# A nanobody on a DUF1491 family protein: reading an interface one mutation at a time

A phenylalanine near the C-terminal end of the target gives this site its character. It sits in a loop, close to a tryptophan on a neighboring helix, and together they offer a greasy, aromatic surface amid many charged residues. The target is a DUF1491 family protein from Rhodospirillales, and the sequence shown may be one domain of it. The binder is a nanobody, a single antibody domain that reaches its target mainly through three loops, CDR1, CDR2 and CDR3.

Target sequence: MDSVSWDEERIASHVWIMAGIRSSNQRGIPAMLRHRGEAMSGLLLLKIALLDGTARAYTQQRDLDGRLGWMGVPRDEALPEPEIEAYLERTLARDPDLWLVEVEDPQGRNPFAETALG

Starting binder sequence: QVQLQESGGGLVQAGGSLRLSCTVSGRTSPIAPLGWFRQAAGKGREFVAAMIWVIGTTYHTDSVKGRFTISKDSAKNTMYLQMNSLKPEDTAVYYCAHWAPGVLRLRPSNVDNWGQGTQVTVSS

In silico complex, binder last:
């Protein structure tokens, strides 16, 4: 793992991804790392299993200022879980540098979203 | 949104110590960094230290490594900057900062909330 230099304070992907996973689990929303990507710059695929046979998935996007956003994939809706899994499998095959995190939450909460401190 | 309230600034002699506090309230993300900048008279804001709250990863600018320590007390929702071996060059207004979630770089332009600032003056 590369250290951030004094003149270039960069946050590695593995740092913020693990923070999201830990926060989700601390709130009682199971989250797990399914695939480890490239530590410094790997982008995140997020699966949220809704526990009713469907799931949502998201790909990470960043705006011009580097702010994190999320785009629903393959579509912005809950889909049958096998369809989501097939999409994720194809996507990881094309880009193994991606990270894959799975969350189990019937409410579909994003573990990286803002929450009240507590 | 997040709210930041600083305390602990003051006058201290060179070689002394001081601990700054930043109480954090409201809503934030586990991937949003929290930390400190400082601004000496006539200069821009300079990064001092930051942390990722949940995971405990910390960052420090080279000029303060070994002397300043960032830490937290989760029960009090408070972040601290322990400043030891203070030098006159550390004199500045110190700002608590919250960066936008998931930023790649800890630049002032990526800060989405600032504290009010607290003056630290280190006399010779």
């Amino acid at each position: 793992m590369d250290s951030v230099s004094w003149d270039e304070e960069r946050i590695a992907s593995h740092v913020w991804i693990m923070a999201g996973i830990r926060s989700s689990n601390q709130r009682g929303i199971p989250a797990m790392l399914r695939h480890r990507g490239e530590a410094m710059s790997g982008l995140l695929l997020l699966k949220i299993a809704l526990l009713d046979g469907t799931a949502r998935a998201y790909t990470q996007q960043r705006d011009l200022d580097g702010r994190l956003g999320w785009m629903g994939v393959p579509r912005d809706e809950a889909l049958p879980e096998p369809e989501i899994e097939a999409y994720l499998e194809r996507t990881l095959a094309r880009d193994p540098d991606l990270w894959l995190v799975e969350v189990e939450d019937p409410q579909g909460r994003n573990p990286f979203a803002e929450t009240a401190l507590g | 949104q997040v709210q930041l309230q600083e305390s602990g600034g003051g006058l201290v002699q060179a070689g002394g110590s001081l601990r700054l506090s930043c109480t954090v309230s409201g809503r934030t993300s586990p991937i949003a960094p929290l930390g400190w900048f400082r601004q000496a008279a006539g200069k821009g804001r300079e990064f001092v230290a930051a942390m990722i709250w949940v995971i405990g990863t910390t960052y420090h600018t080279d000029s303060v490594k070994g002397r300043f320590t960032i830490s937290k007390d989760s029960a009090k929702n408070t972040m601290y900057l322990q400043m030891n071996s203070l030098k006159p060059e550390d004199t500045a207004v110190y700002y608590c900062a919250h960066w936008a979630p998931g930023v790649l770089r800890l630049r002032p332009s990526n800060v989405d909330n600032w504290g009010q600032g607290t003056q630290v003056t280190v006399s010779s």

Residues are numbered sequentially along each chain, not by an antibody scheme. The phenylalanine is the target's Phe112 and the tryptophan its Trp16. In the starting model, CDR1 lies along the target's tail, from Phe112 to Leu117, with binder Ile31 against Trp16 and Phe112. CDR2 faces the helices around Val15, Ala19 and Arg22. CDR3 runs beside Glu8, Glu9, Ile11 and Arg62.

Structures and outcomes alike are computed; no effect described here has been tested in the laboratory. Each variant is compared with the baseline, the best design so far, and replaces it only if predicted to bind better.

## p.Pro30Glu/p.Leu104Val/p.Arg105Pro

If this binder is edited by p.Pro30Glu/p.Leu104Val/p.Arg105Pro, it is predicted to bind the target less strongly. The baseline stays. Pro30 touches target Ser23 and Phe112, Leu104 lies on Arg62 while its backbone pairs with that of Ile11, and Arg105 rests on Glu8. The model finds no reliable position for any replacement. Losing the positive charge beside Glu8 may contribute, though three mutations share the result.

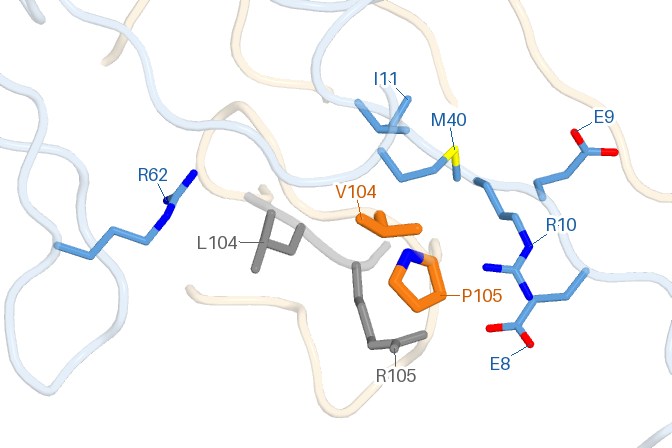
Close-up of p.Leu104Val and p.Arg105Pro, old side chains gray and new ones orange, with the target's Glu8, Glu9, Arg10, Ile11, Met40 and Arg62 in blue. Dashes in these pictures mark polar contacts in a single prediction; the text counts only contacts that most of the models share.

## p.Tyr59Phe/p.Leu106Tyr

Predicted binding verdict, p.Tyr59Phe/p.Leu106Tyr in the binder: much worsened. The baseline is unchanged. Tyr59, in CDR2, makes only marginal contact with Glu9, Arg10, Ile11 and Val15. Leu106, in CDR3, does more: its side chain covers Glu9 and Ile11, and its backbone bonds to that of Glu9. Neither new residue is placed with confidence. Tyrosine is larger than leucine, so a poor fit at 106 is a plausible cause.

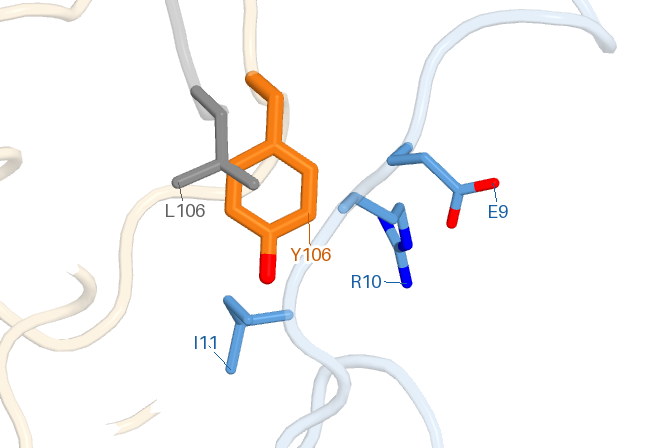
Close-up of p.Leu106Tyr beside the target's Glu9, Arg10 and Ile11.

## p.Leu104Phe/p.Arg105Tyr/p.Leu106Val

The combination p.Leu104Phe/p.Arg105Tyr/p.Leu106Val appears detrimental to predicted binding, and the baseline stands. Three neighbors in CDR3 change at once, the stretch that meets Arg62, Glu8, Glu9 and Ile11. None of the new side chains has a dependable modeled position. Tyrosine at 105 again removes a positive charge near Glu8, which may matter, but the separate contributions cannot be told apart.

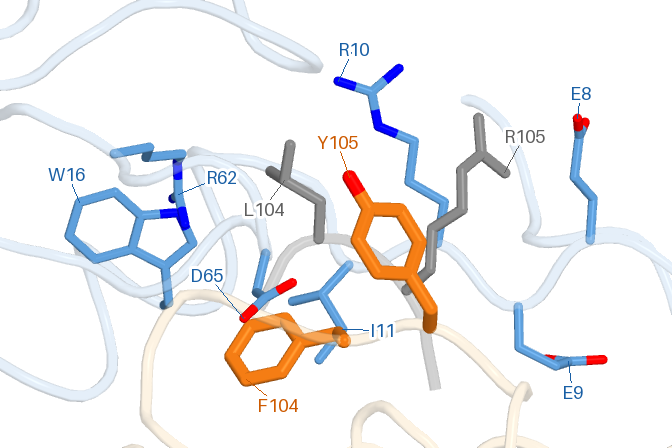
Close-up of p.Leu104Phe and p.Arg105Tyr, the variant laid onto the earlier design's pose, with the target's Glu8, Glu9, Arg10, Ile11, Trp16, Arg62 and Asp65.

## p.Gly26Thr/p.Pro30Ser/p.Pro33Thr

In the model, p.Gly26Thr/p.Pro30Ser/p.Pro33Thr greatly weakens binding. It is not carried forward. All three positions are in CDR1. Gly26 pairs backbone to backbone with target Leu117, Pro30 touches Ser23 and Phe112, and Pro33 sits on Ile11. The variant's replacements have no trustworthy placement. Threonine adds bulk where glycine had no side chain, which could disturb the pairing with Leu117.

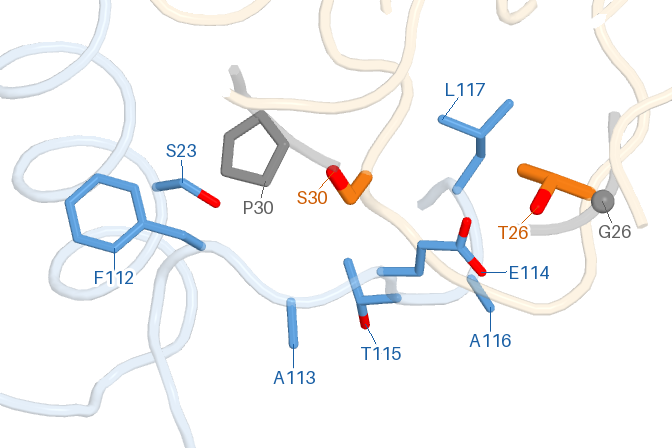
Close-up of p.Pro30Ser and p.Gly26Thr, the variant laid onto the earlier design's pose, with the target's Ser23, Phe112, Ala113, Glu114, Thr115, Ala116 and Leu117.

## p.Leu104Glu/p.Asn110Tyr

Here is the computed call for p.Leu104Glu/p.Asn110Tyr: binding is up. This variant becomes the new baseline. Glu104 keeps the backbone pairing with Ile11 and still lies against Arg62, where its negative charge now faces a positive one; that attraction probably helps. Asn110 had no steady partner, whereas Tyr110 rests on target Asp65. The two mutations came together, so neither can claim the gain alone.

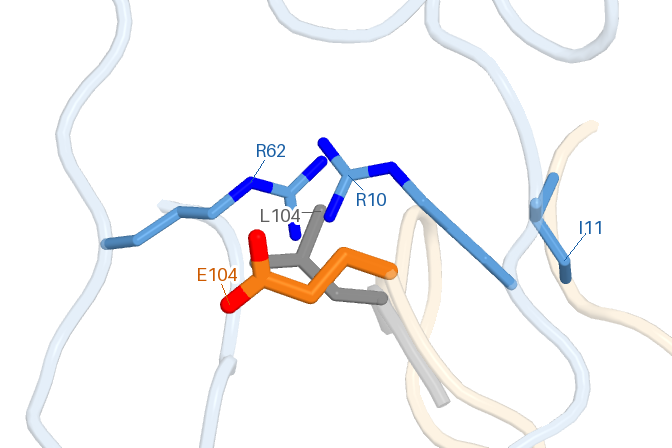
Close-up of p.Leu104Glu beside the target's Arg10, Ile11 and Arg62.

## p.Ser29Asn/p.Tyr110Asn

After p.Ser29Asn/p.Tyr110Asn, the binder likely binds about as before, so the baseline keeps Ser29 and Tyr110. Asn29 preserves the side-chain hydrogen bond to the backbone of Phe112. Asn110 has only a fleeting contact with Asp65. Arg27 also loses its hydrogen bond to Glu114's backbone and its contact with Ala116, and Ile52 leaves Val15. These losses would suggest weaker binding; the contacts do not explain why the prediction is level.

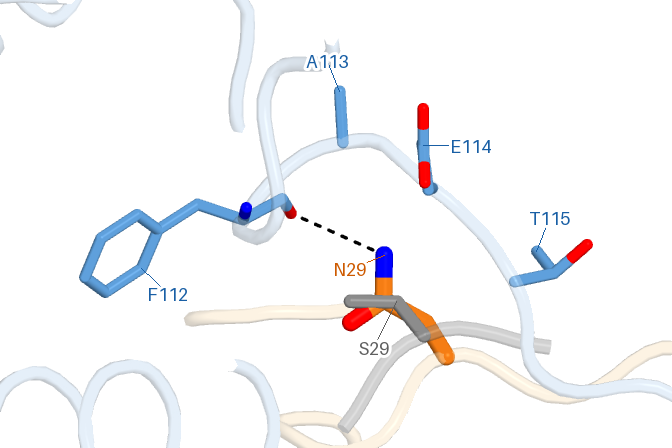
Close-up of p.Ser29Asn beside the target's Phe112, Ala113, Glu114 and Thr115.

## p.Ile31Leu/p.Leu106Arg

If this binder is edited by p.Ile31Leu/p.Leu106Arg, it is predicted to bind the target far less strongly. The baseline is retained. Ile31 faces the aromatic pair Trp16 and Phe112, while Leu106 covers Glu9 and Ile11. The model commits to no position for either new side chain. Arginine puts a charge where leucine met nonpolar Ile11, a likely cost even with Glu9 nearby.

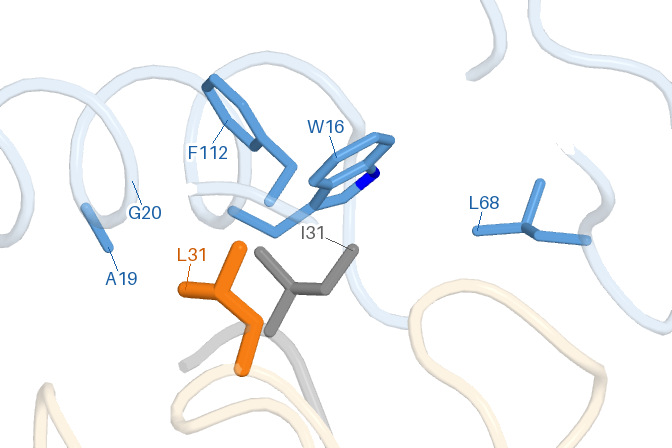
Close-up of p.Ile31Leu beside the target's Trp16, Ala19, Gly20, Leu68 and Phe112.

## p.Gly26Ser/p.Arg27Tyr/p.Pro33Val

Predicted binding verdict, p.Gly26Ser/p.Arg27Tyr/p.Pro33Val in the binder: much worsened. The baseline holds. Arg27 lies along Glu114, Thr115 and Ala116, and its side chain bonds to Glu114's backbone. Gly26 and Pro33 contact Leu117 and Ile11 respectively. All three replacements are left without a convincing placement. Tyrosine lacks arginine's positive charge beside acidic Glu114, one possible reason among three simultaneous mutations.

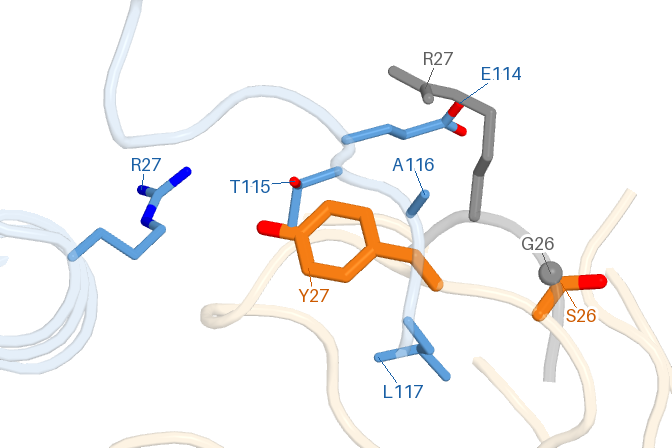
Close-up of p.Arg27Tyr and p.Gly26Ser, the variant laid onto the earlier design's pose, with the target's Arg27, Glu114, Thr115, Ala116 and Leu117.

## p.Gly26Tyr/p.Thr28Val/p.Thr57Phe

The combination p.Gly26Tyr/p.Thr28Val/p.Thr57Phe appears detrimental to predicted binding, and is not kept. Tyr26 covers Ala116 and Leu117 but gives up the backbone pairing with Leu117. Thr28 had paired with Thr115 and touched Leu117; Val28 merely grazes Ala116. Phe57 stays on Val15, as Thr57 did. Elsewhere, Val24 leaves Leu117 and Arg27 loses its bond to Glu114's backbone. The lost hydrogen bonds along the tail probably outweigh Tyr26's added surface.

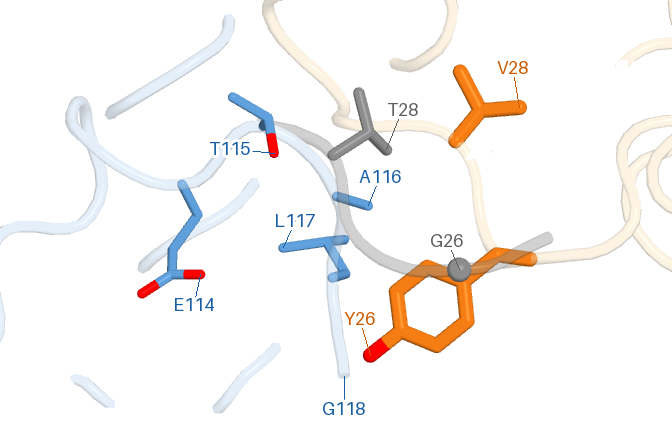
Close-up of p.Gly26Tyr and p.Thr28Val beside the target's Glu114, Thr115, Ala116, Leu117 and Gly118.

## p.Ile31Phe/p.Ala100Glu

In the model, p.Ile31Phe/p.Ala100Glu greatly weakens binding, leaving the baseline in place. Ile31 sits against Trp16 and Phe112, and Ala100, in CDR3, against Arg67. Glutamate might be expected to suit Arg67's positive charge, yet neither new residue finds a reliable position. Phenylalanine's greater bulk at 31 may be hard to accommodate, but the two effects are not separated.

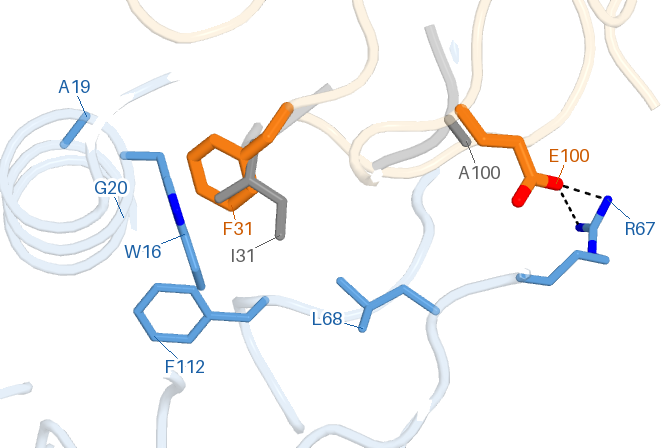
Close-up of p.Ile31Phe and p.Ala100Glu beside the target's Trp16, Ala19, Gly20, Arg67, Leu68 and Phe112.

## p.Ser29Asn/p.Pro30Asp

Here is the computed call for p.Ser29Asn/p.Pro30Asp: binding is up. The variant becomes the baseline. Asn29's side chain now bonds to the backbone of Ala113 rather than Phe112. Asp30 replaces Pro30's contacts with a hydrogen bond to Ser23 and a salt bridge to the target's Arg27. That pairing of opposite charges likely helps, although the mutations are not isolated. Ile31 gains Gly20, Ile52 gains Ile11 and Val54 gains Ala19, while Gly26 loses its pairing with Leu117, Val24 leaves Leu117, and the binder's Arg27 leaves Glu114.

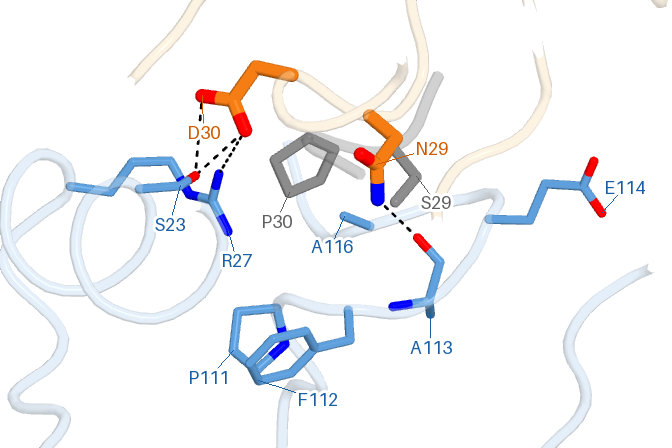
Close-up of p.Pro30Asp and p.Ser29Asn beside the target's Ser23, Arg27, Pro111, Phe112, Ala113, Glu114 and Ala116.

## p.Ile31Asn/p.Ile55Leu/p.Leu106Val

After p.Ile31Asn/p.Ile55Leu/p.Leu106Val, the binder likely binds much more loosely. The baseline remains. Ile31 had lain on Ala19, Gly20 and Phe112. Asn31 keeps the first two, adds Ser23 and a side-chain bond to Pro111's backbone, but gives up Phe112. Leu55 retains Val15, Ala19 and Arg22 and adds Met18; Val106 keeps every listed contact of Leu106. Polar asparagine may suit this largely nonpolar spot poorly, yet the contacts alone do not account for so large a drop.

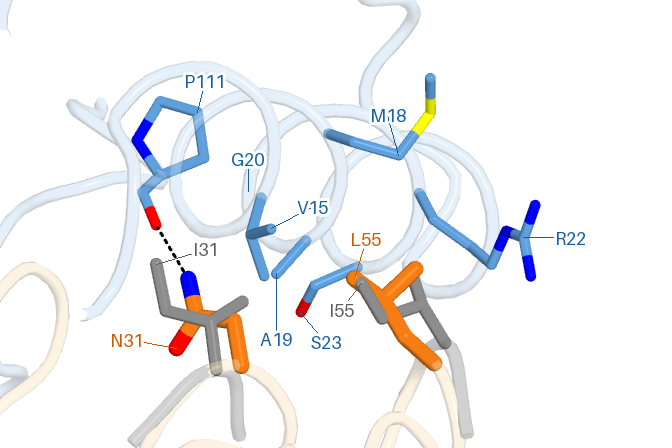
Close-up of p.Ile31Asn and p.Ile55Leu beside the target's Val15, Met18, Ala19, Gly20, Arg22, Ser23 and Pro111.

## p.Asn29Gln/p.Tyr59Asn/p.Leu106Gly

If this binder is edited by p.Asn29Gln/p.Tyr59Asn/p.Leu106Gly, it is predicted to bind the target far less strongly. The baseline stays as it was. Asn29 bonds to Ala113's backbone, Tyr59 rests on Glu9, and Leu106 covers Glu9 and Ile11. No replacement has a dependable position. Glycine has no side chain to cover Ile11, a probable but not isolated part of the loss.

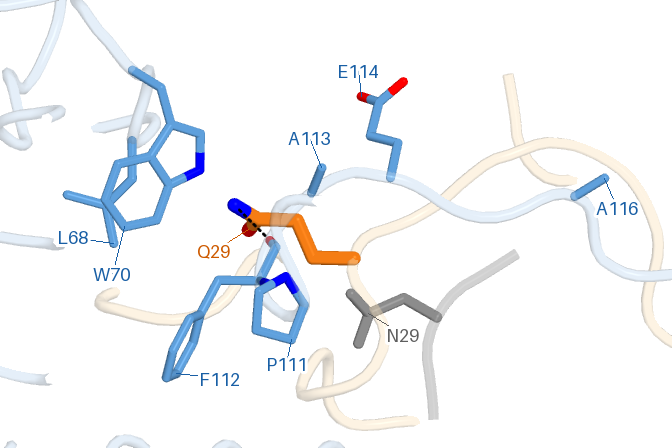
Close-up of p.Asn29Gln beside the target's Leu68, Trp70, Pro111, Phe112, Ala113, Glu114 and Ala116.

## p.Ile55Arg/p.Leu106Lys

Predicted binding verdict, p.Ile55Arg/p.Leu106Lys in the binder: much worsened. Neither mutation is carried forward. Ile55 touches Val15, Ala19 and Arg22, and Leu106 covers Glu9 and Ile11. The model gives both new side chains only uncertain positions. Arginine at 55 would bring a positive charge toward the target's own Arg22, so repulsion is a reasonable inference.

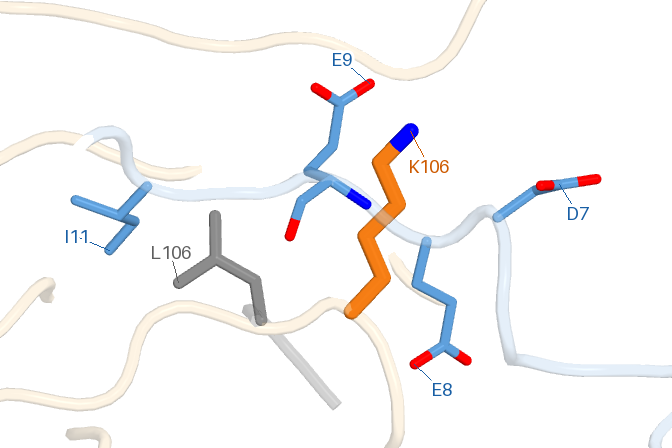
Close-up of p.Leu106Lys, the variant laid onto the earlier design's pose, with the target's Asp7, Glu8, Glu9 and Ile11.

## p.Ala100Asn/p.Gly102Phe

The combination p.Ala100Asn/p.Gly102Phe appears inconsequential for predicted binding, and the baseline is kept. Phe102 spreads over Trp16, Gly20, Leu68 and Phe112 while its backbone still bonds to Arg62. Asn100 makes only slight contacts, as Ala100 did. Meanwhile Asn29 loses its bond to Ala113's backbone and Pro33 leaves Ile11, though Asp112 no longer crowds like-charged Glu114. The new aromatic contact may simply be offset by losses in CDR1.

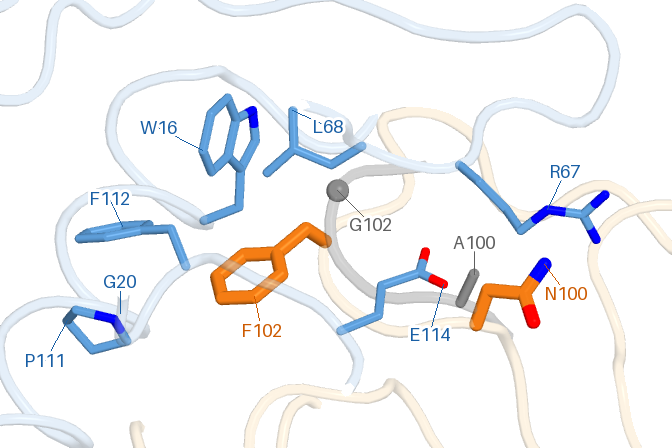
Close-up of p.Gly102Phe and p.Ala100Asn beside the target's Trp16, Gly20, Arg67, Leu68, Pro111, Phe112 and Glu114.

## p.Ile55Val/p.Gly56Asp/p.Thr57Val

In the model, p.Ile55Val/p.Gly56Asp/p.Thr57Val improves binding, and the variant becomes the baseline. Val55 keeps Ala19 but gives up Val15 and Arg22. Residue 56 has no steady target contact as either glycine or aspartate. Val57 stays on Val15, as Thr57 did. The listed contacts therefore shrink slightly and do not explain the gain, which belongs to the three mutations jointly.

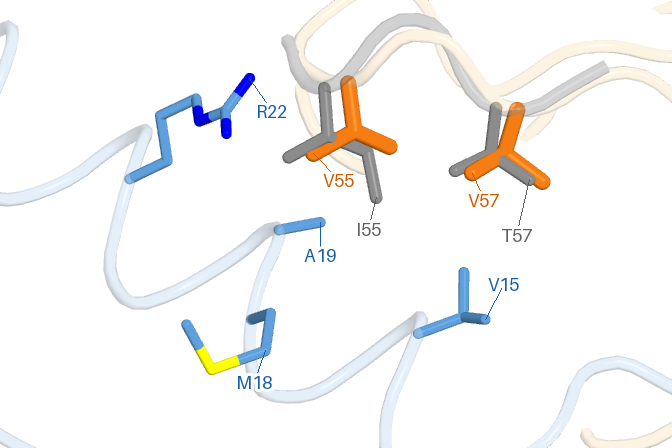
Close-up of p.Ile55Val and p.Thr57Val beside the target's Val15, Met18, Ala19 and Arg22.

## p.Ile31Leu/p.Pro33Phe

Here is the computed call for p.Ile31Leu/p.Pro33Phe: binding is sharply down. The baseline is untouched. Ile31 lies on Ala19, Gly20 and Phe112, and Pro33 on Ile11. Neither new side chain settles credibly in the model. Phenylalanine is far bulkier than proline, so crowding near Ile11 is possible, but leucine at 31 may share the blame.

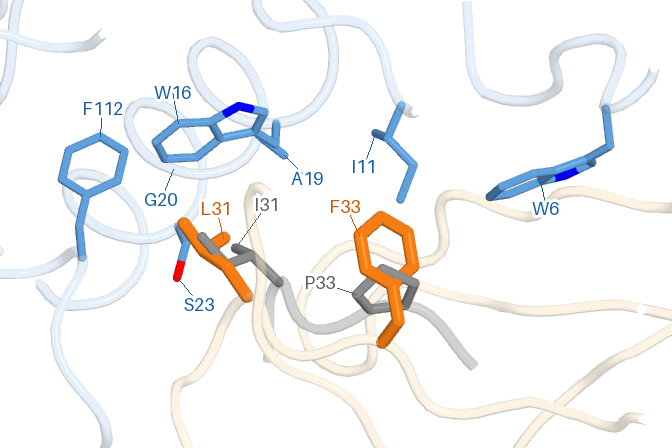
Close-up of p.Ile31Leu and p.Pro33Phe beside the target's Trp6, Ile11, Trp16, Ala19, Gly20, Ser23 and Phe112.

## p.Thr28Ile/p.Val54Ala/p.Val103Gly

After p.Thr28Ile/p.Val54Ala/p.Val103Gly, the binder likely binds much more loosely, and the baseline stands. Ile28 keeps the backbone pairing with Ala116 and Leu117 but loses threonine's side-chain bond to Glu114's backbone. Ala54 only skims Ala19, Arg22 and Ser23, which Val54 had covered. Residue 103 is marginal in both designs. Isoleucine has no polar group to replace threonine's bond, a likely part of the loss.

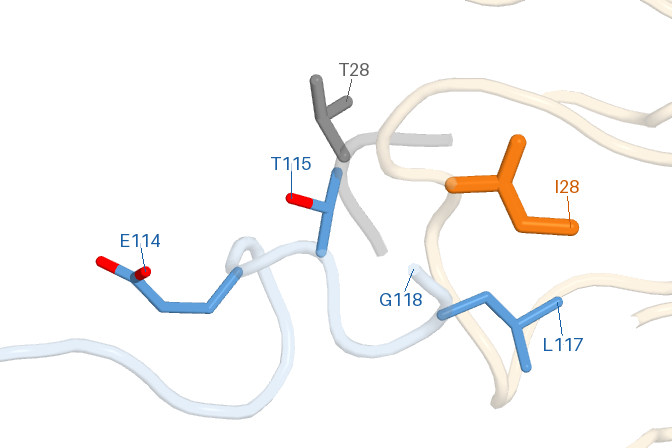
Close-up of p.Thr28Ile beside the target's Glu114, Thr115, Leu117 and Gly118.

## The overall best design

The best design is the p.Ile55Val/p.Gly56Asp/p.Thr57Val variant, which also carries p.Ser29Asn, p.Pro30Asp, p.Leu104Glu and p.Asn110Tyr. It is predicted to bind far better than the starting binder, with a confidently modeled interface.

Final binder sequence: QVQLQESGGGLVQAGGSLRLSCTVSGRTNDIAPLGWFRQAAGKGREFVAAMIWVVDVTYHTDSVKGRFTISKDSAKNTMYLQMNSLKPEDTAVYYCAHWAPGVERLRPSYVDNWGQGTQVTVSS

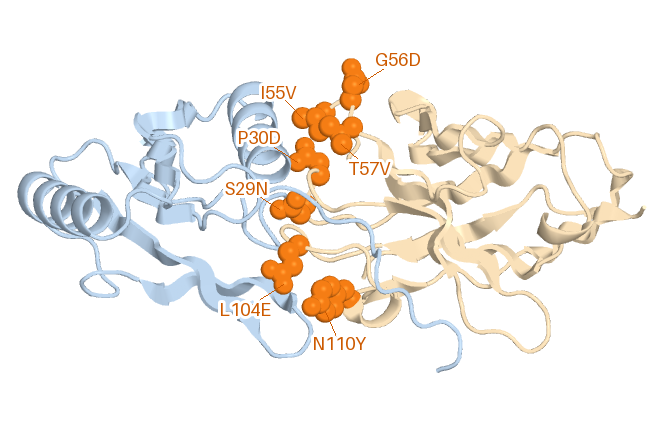
The whole final complex, target pale blue and binder pale orange, with side chains that differ from the start shown as orange spheres.

## What this target wants from a binder

The predictions favor a CDR1 that combines polar and greasy contacts. Thr28 and Asn29 bond through their side chains to the target's tail, at the backbones of Glu114 and Ala113. Asp30 answers the target's Arg27 and Ser23. Glutamate at 30 fared badly in other company, so an acid there is not a guarantee. Ile31 and Pro33 supply nonpolar surface to Phe112 and Ile11; every replacement tried at either position accompanied a loss, always alongside other mutations.

In CDR2, the predictions favor modest aliphatic side chains at 54, 55 and 57, facing Ala19 and Val15. Arginine at 55, near Arg22, looks unwise. Tyr59, over Glu9 and Ile11, also seems worth keeping.

In CDR3, charge should match charge. Glu104 forms a salt bridge with Arg62 in the final model, Arg107 with Glu8, and Asp112 with Arg67. Leu106 is the position to leave alone: larger, smaller and charged replacements all coincided with weaker predicted binding, though never tested singly. Tyr110 adds contact with Asp65 and Gly66, but its own value is uncertain.

The broader lesson is that more contact does not ensure a better prediction. Filling Gly102 with phenylalanine gained aromatic surface without gain in predicted binding, while the CDR2 changes helped despite fewer contacts. The predictions favor keeping the nonpolar anchors, placing acids opposite the target's arginines, and preserving the hydrogen bonds along its tail.